The target is the preprotein translocase subunit SecD from Pararhizobium mangrovi, or possibly one domain of it: MTDKQAPQRPEDVLPDGIDRIKIDGVAIRKGTVAAFVRNAIEWRNPATDGAHRQTLEREMTEAMPALRALGLFEVFDLRDQHLNTALDGCKE

The starting binder is an antibody Fv: VH: EVQLVESGGGVVQPGRSLRLSCAASGFTFSLQGMHWVRQAPGRGLEWVAVINQDGSNKHYVDSVKGRFTISRDNSKNTLYLQMNSLRAEDTAVYFCASQDFPPSPDDDYWGQGTLVTVSS VL: DIQMTQSPSSLSASVGDRVTITCRASQSIRMYLNWYQQKPGKAPNLLIFAASKLQSGVPSRFSGSGSGTEFTLTISSLQPEDFAAYYCLQTNNVPWTFGQGTRLEIK

The site centres on a loop containing N45, P46, A47 and D49. Helical residues flank it, I41 and R44 on one side and G50, A51, R53, Q54 and E57 on the other. A second patch comprises R79, in a loop, and the helical Q81, H82 and T85. Target residues carry no prefix, while the antibody's are marked H: (heavy) or L: (light) and numbered sequentially along each chain.

Every structure and every change in binding described here is a model's prediction, not an experimental observation. Each mutant is built on the best design so far, the incumbent, and compared with it. The first incumbent is the starting Fv, which cannot be placed on the target with confidence.

The first mutant combines L:R30V and L:Y32L in CDR-L1, and it scores below the starting design. Both replacements trade a long side chain capable of hydrogen bonding for a smaller, purely hydrophobic one. Neither antibody has a reliable pose, so there are no contacts to explain the decline.

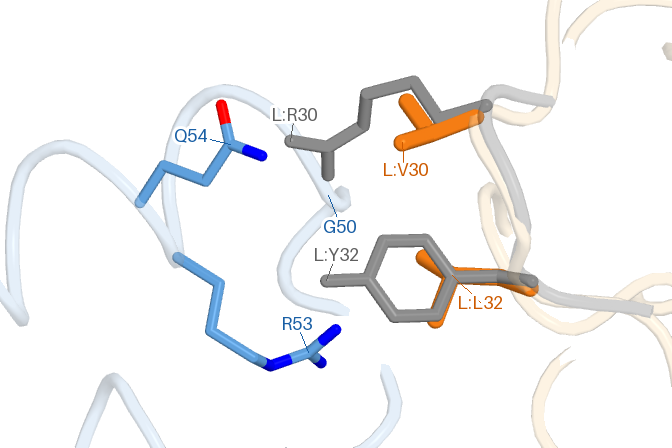
L:R30V and L:Y32L near G50, R53 and Q54, with the old binder laid onto the new pose, old side chains in gray, new ones in orange and target residues in blue. Each close-up shows one of several predicted models, with close polar atoms joined by dashes; the text follows the consensus of the predictions, so the two can differ.

L:N92D, in CDR-L3, is predicted to boost binding. The antibody now has a credible pose, in which the new aspartate grazes G50 and R53. Aspartate keeps the shape of asparagine and adds a negative charge, which plausibly suits the neighbourhood of an arginine, although so light a contact is thin evidence. This mutant becomes the incumbent.

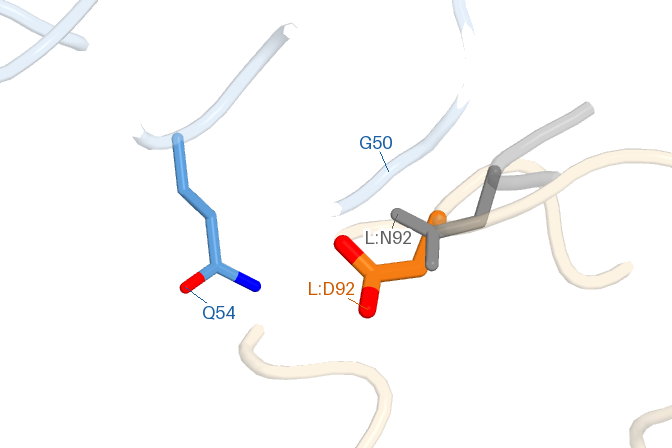
L:N92D, shown with G50 and Q54.

Together, H:V50L in CDR-H2 and H:P105S in CDR-H3 score far below the incumbent. The valine rests against P46 and A47, and the proline just reaches Q81; once they are replaced, the pose becomes uncertain. Leucine needs more room than valine and serine is more flexible than proline, so either could be responsible.

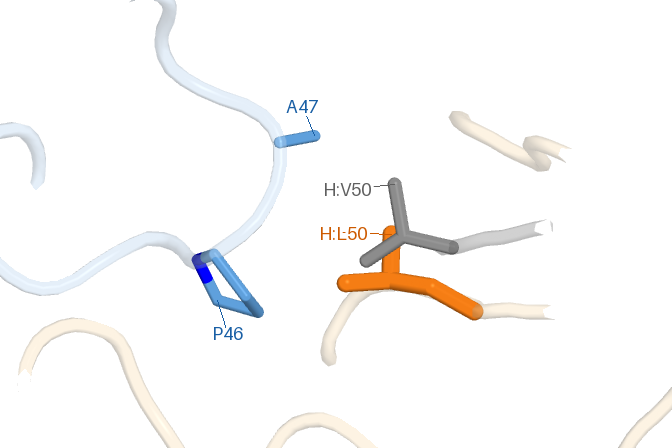
H:V50L, shown with P46 and A47.

A mutant carrying H:P103D in CDR-H3 and L:F49M in the light framework underperforms in silico. In the incumbent, the phenylalanine lies against H82 and the proline brushes the same histidine. The mutant has no dependable pose. Losing a flat aromatic surface beside the histidine ring could account for that, as could loosening CDR-H3 and adding a charge to it.

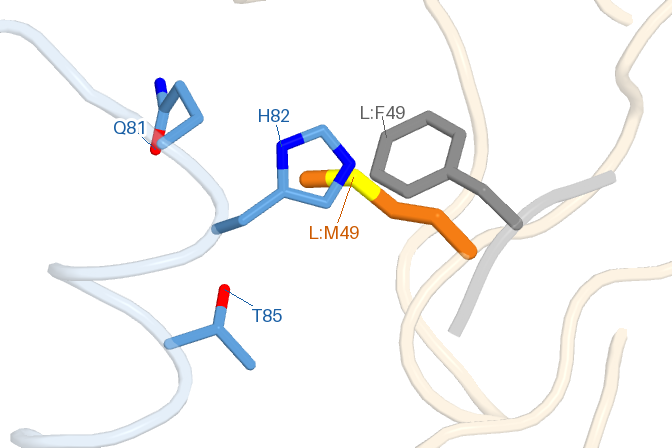
L:F49M, shown with Q81, H82 and T85.

On its own, H:V50L is predicted to be very harmful. The valine's contacts with P46 and A47 again give way to an uncertain pose, so the earlier pair did not need H:P105S in order to fail. In this particular background, the target loop may sit too close to accept a longer side chain.

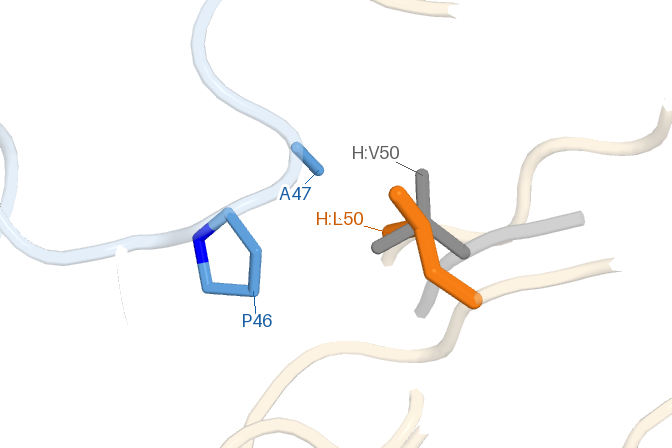
H:V50L as a single replacement, with P46 and A47.

H:D107V, near the end of CDR-H3, is predicted to diminish binding. The aspartate has no consistent contact with the target, yet the valine mutant cannot be placed reliably. The contacts offer no explanation, though an effect on the shape or charge of the CDR is possible.

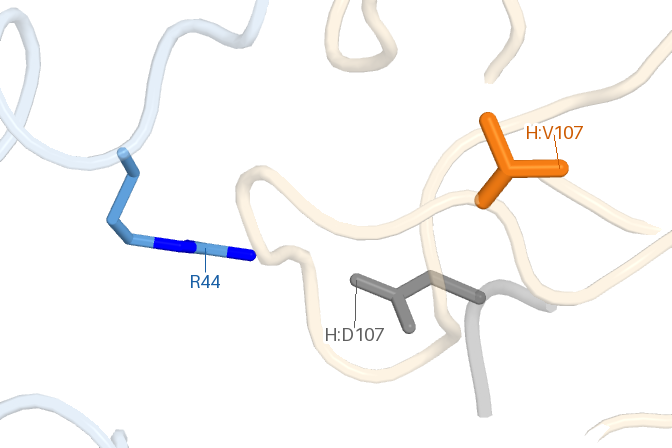
H:D107V and R44, with the mutant laid onto the earlier design's pose.

The pairing of H:N57Q in CDR-H2 with H:P102S in CDR-H3 outperforms the incumbent in silico. Where the asparagine leaned on A47, the glutamine, longer by one methylene, hydrogen-bonds to N45. The proline lay against W43 and H82, whereas the serine makes no lasting contact.

The pose also shifts. H:F101 gives up its packing with W43 and R53 and its backbone hydrogen bond with R44. The backbone of H:L31 now bonds to R44, and L:M31 settles against T85 and A86. The gain may come from this rearrangement as much as from any one bond, and both replacements are carried forward.

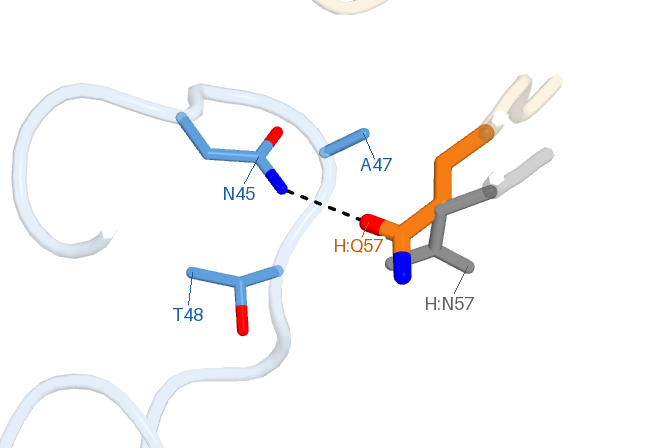
H:N57Q, shown with N45, A47 and T48.

With H:P103L and L:F49Y, the next mutant scores below the new incumbent. Tyrosine meets Q81 and H82 just as phenylalanine does, and neither residue at H:103 holds a steady contact. The differences lie around the target loop: H:Q57 gains A47, but H:H35 loses P46, H:V50 loses A47 and H:N52 loses N45. The effect therefore looks indirect, and cannot be assigned to either replacement.

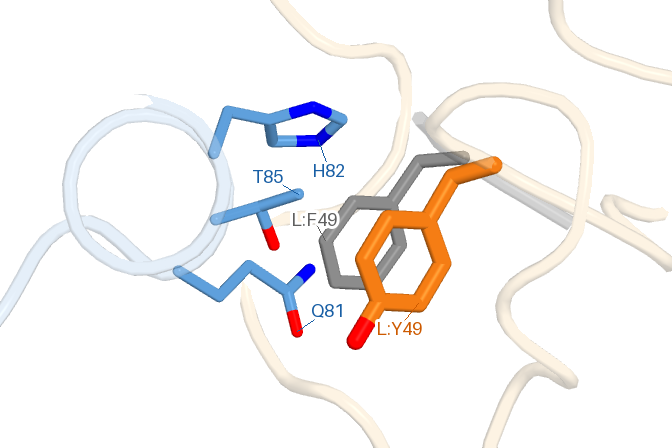
L:F49Y, shown with Q81, H82 and T85.

H:P105E plus L:Y32T is predicted to diminish binding sharply. The proline has no regular partner in this pose, but the tyrosine lies against W43 and hydrogen-bonds to E57. Threonine keeps a hydroxyl without the ring or the reach, and the mutant's pose is unresolved. The loss of the tyrosine is the likelier cause, though the new glutamate may also disturb CDR-H3.

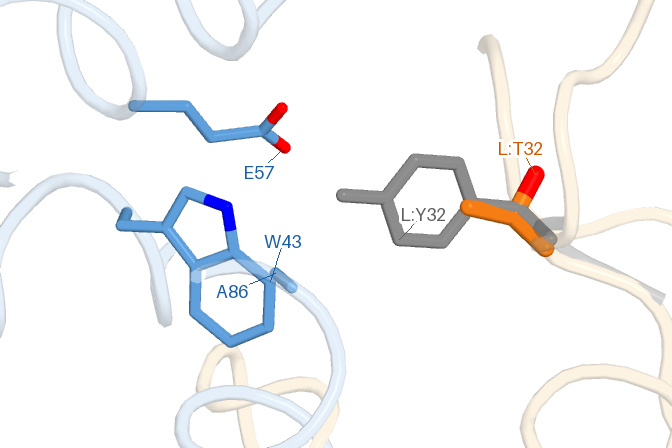
L:Y32T with W43, E57 and A86, the mutant laid onto the earlier design's pose.

Made in the present incumbent, H:V50L is predicted to be harmless, with no real gain either. Leucine contacts P46 and A47 as valine does. Elsewhere, H:Q57 picks up A47 and L:D92 forms a salt bridge with R53, while H:H59 loses its hydrogen bond to the A47 backbone and L:M31 leaves T85. The shifted pose seems to have room for leucine, but the incumbent keeps its valine.

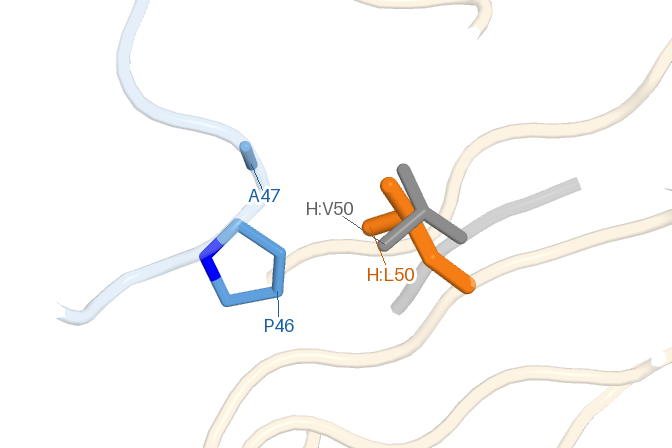
H:V50L in the newer background, with P46 and A47.

H:I51N in CDR-H2 and H:S104Y in CDR-H3 jointly score level with the incumbent. The isoleucine only skims P46, and the asparagine, serine and tyrosine all lack a stable target contact. H:N52 moves from N45 to P46, H:Q57 gains A47 and L:D92 pairs with R53, while H:H35 loses P46 and H:V50 loses A47. These exchanges appear to cancel, and neither replacement is kept.

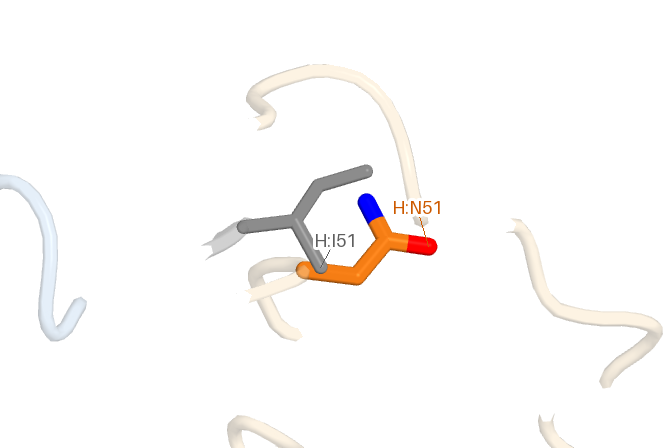
H:I51N, with no target residue close enough to be drawn.

Combining H:I51F with H:Q99E in CDR-H3 is predicted to be severely harmful. The isoleucine lightly touches P46, and the glutamine both R44 and P46; the mutant has no trustworthy pose. A glutamate might look attractive near R44, but it gives up the amide's ability to donate a hydrogen bond and is costly to bury. The bulky phenylalanine could equally distort CDR-H2.

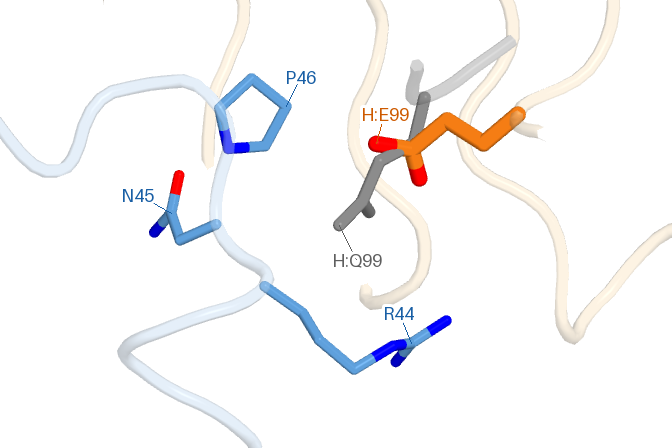
H:Q99E, shown with R44, N45 and P46.

H:N52P in CDR-H2, accompanied by L:V94H in CDR-L3, leaves predicted binding about where it is. Proline preserves the asparagine's contact with N45. Histidine keeps the valine's contact with A47 and adds a hydrogen bond to the P46 backbone, while L:Q55 bonds to Q81 and H:Q57 touches A47. However, H:Q57 loses its bond to N45, H:H35 loses P46 and H:V50 loses A47. The new contacts apparently just pay for the old ones, and the incumbent stands.

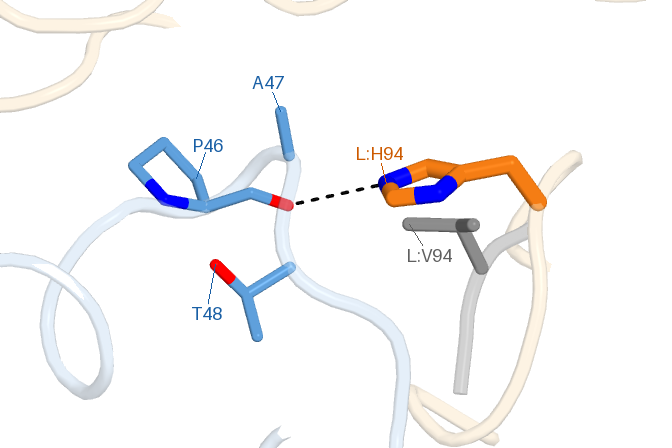
L:V94H, shown with P46, A47 and T48.

H:Q32D in CDR-H1 and L:M31V in CDR-L1 are together predicted to be helpful. The glutamine has only a glancing contact with R44, but the aspartate forms a salt bridge with it. The shorter valine gives up the methionine's hold on T85 and A86. Meanwhile H:Q53 bonds to the I41 backbone, H:Q57 gains A47 and L:R30 reaches G50, as H:H35, H:V50 and H:N52 shed contacts with the target loop. The salt bridge is the most natural explanation, although it is not tested alone. Both replacements pass into the new incumbent.

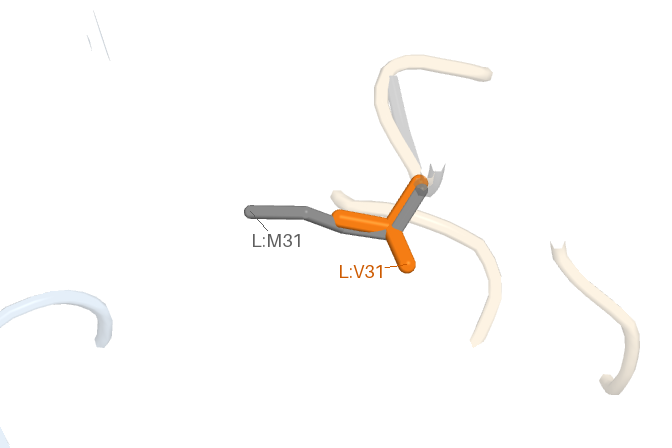
L:M31V, with the old binder laid onto the new pose and no target residue close enough to be drawn.

The mutant bearing H:D32N and H:P103L underperforms badly in silico. Asparagine still hydrogen-bonds to R44 but cannot form the salt bridge, and leucine loses the proline's slight contact with R79 and Q81. H:Q53 lets go of I41, and L:R30 leaves G50 and A51 for a salt bridge with E57. New contacts from H:N52 to N45 and H:H59 to A47 do not make up the deficit. This fits a need for negative charge beside R44, but H:P103L also appeared in an earlier losing pair and may share the blame.

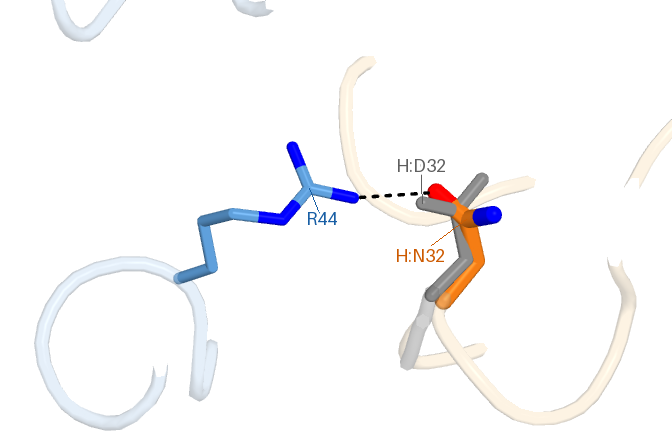
H:D32N, shown with R44.

In this incumbent, H:V50L scores above its parent. Leucine contacts P46, as valine does; in addition, H:H35 returns to P46 and H:T28 hydrogen-bonds to R79, while L:N93 loses D49. The valine had already drawn away from A47, which suggests some slack that a longer side chain can take up. The same replacement has thus been very harmful, neutral and helpful in the predictions, depending on the rest of the antibody. This time it is kept.

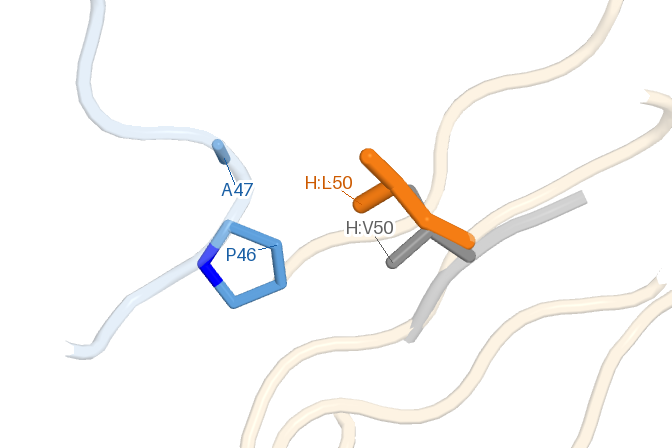
H:V50L in the background containing H:D32 and L:V31, with P46 and A47.

H:N52Y is predicted to weaken binding greatly. The asparagine sits at the edge of contact with N45 and P46, and with tyrosine there the pose is no longer credible. Since the compact proline was tolerated here in an earlier pair, the likely trouble is a large ring crowding the target loop.

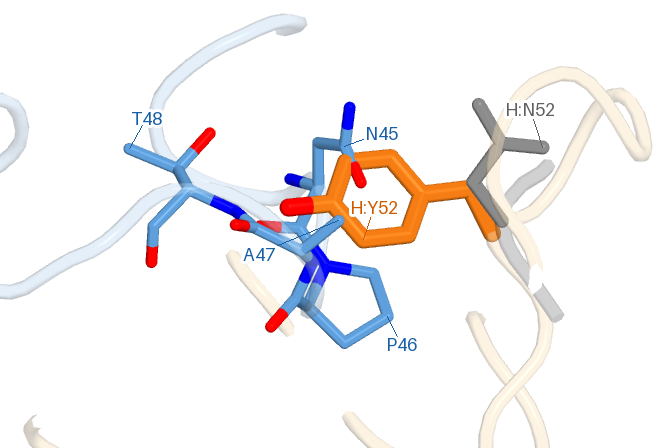
H:N52Y with N45, P46, A47 and T48, the mutant laid onto the earlier design's pose.

H:D100N, in CDR-H3, scores about the same as the incumbent. The aspartate lies against H82 and hydrogen-bonds to it, whereas the asparagine makes no persistent contact. The contacts do not explain why this costs so little, but it suggests the bond is dispensable. The aspartate stays.

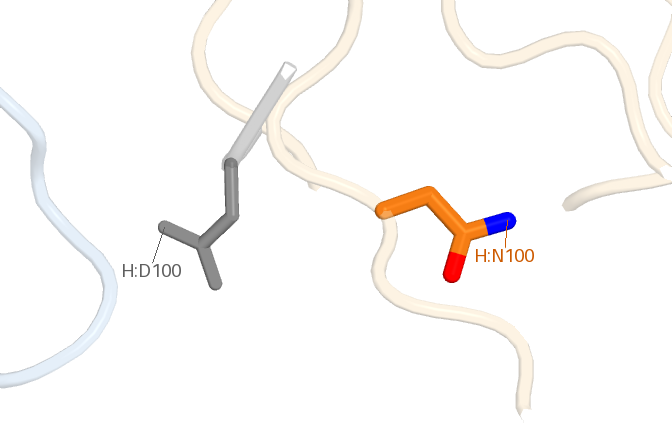
H:D100N, with the old binder laid onto the new pose and no target residue close enough to be drawn.

The best design overall carries H:Q32D, H:V50L, H:N57Q, H:P102S, L:M31V and L:N92D. It scores far above the starting Fv, and its predicted interface is of moderate confidence.

Its sequence is: VH: EVQLVESGGGVVQPGRSLRLSCAASGFTFSLDGMHWVRQAPGRGLEWVALINQDGSQKHYVDSVKGRFTISRDNSKNTLYLQMNSLRAEDTAVYFCASQDFSPSPDDDYWGQGTLVTVSS VL: DIQMTQSPSSLSASVGDRVTITCRASQSIRVYLNWYQQKPGKAPNLLIFAASKLQSGVPSRFSGSGSGTEFTLTISSLQPEDFAAYYCLQTDNVPWTFGQGTRLEIK

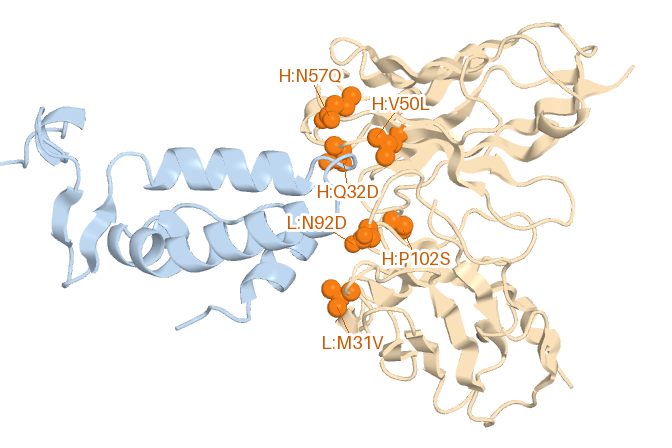
The whole final complex, with the target in pale blue, the binder in pale orange and the side chains that differ from the start as orange spheres.

Against this target, the predictions favor a binder that surrounds R44 and the loop after it. R44 is best met by a carboxylate at H:32, supported by hydrogen bonds from the H:L31 backbone and from H:Q99 to the arginine's backbone, with H:Q53 bonding to the nearby I41 backbone. P46 takes hydrophobic and ring surfaces from H:L50, H:H35 and L:W96, though leucine at H:50 pays only once the pose accommodates it. A glutamine at H:57 has the length to bond to N45 while resting on A47.

Along the following helix, the predictions favor aspartate at L:92, even though its final contact is a backbone bond with G50, alongside the L:T91 backbone bond to R53. They also favor keeping long, hydrogen-bonding side chains in CDR-L1, where L:R30 bonds to Q54 and L:Y32 covers G50, R53 and Q54 while bonding to E57. At the second patch, L:F49 supplies an aromatic face for H82 and T85, L:K53 rests on T85, and L:Q55 and H:T28 bond to H82 and R79 respectively. The bond from H:D100 to H82 appears optional.

The clearest things to avoid are a bulky ring at H:52 and valine in place of H:D107. On the weaker evidence of paired replacements, the predictions also argue against neutralizing H:D32, putting a charge at H:99, shrinking L:Y32, or replacing H:P103 or L:F49.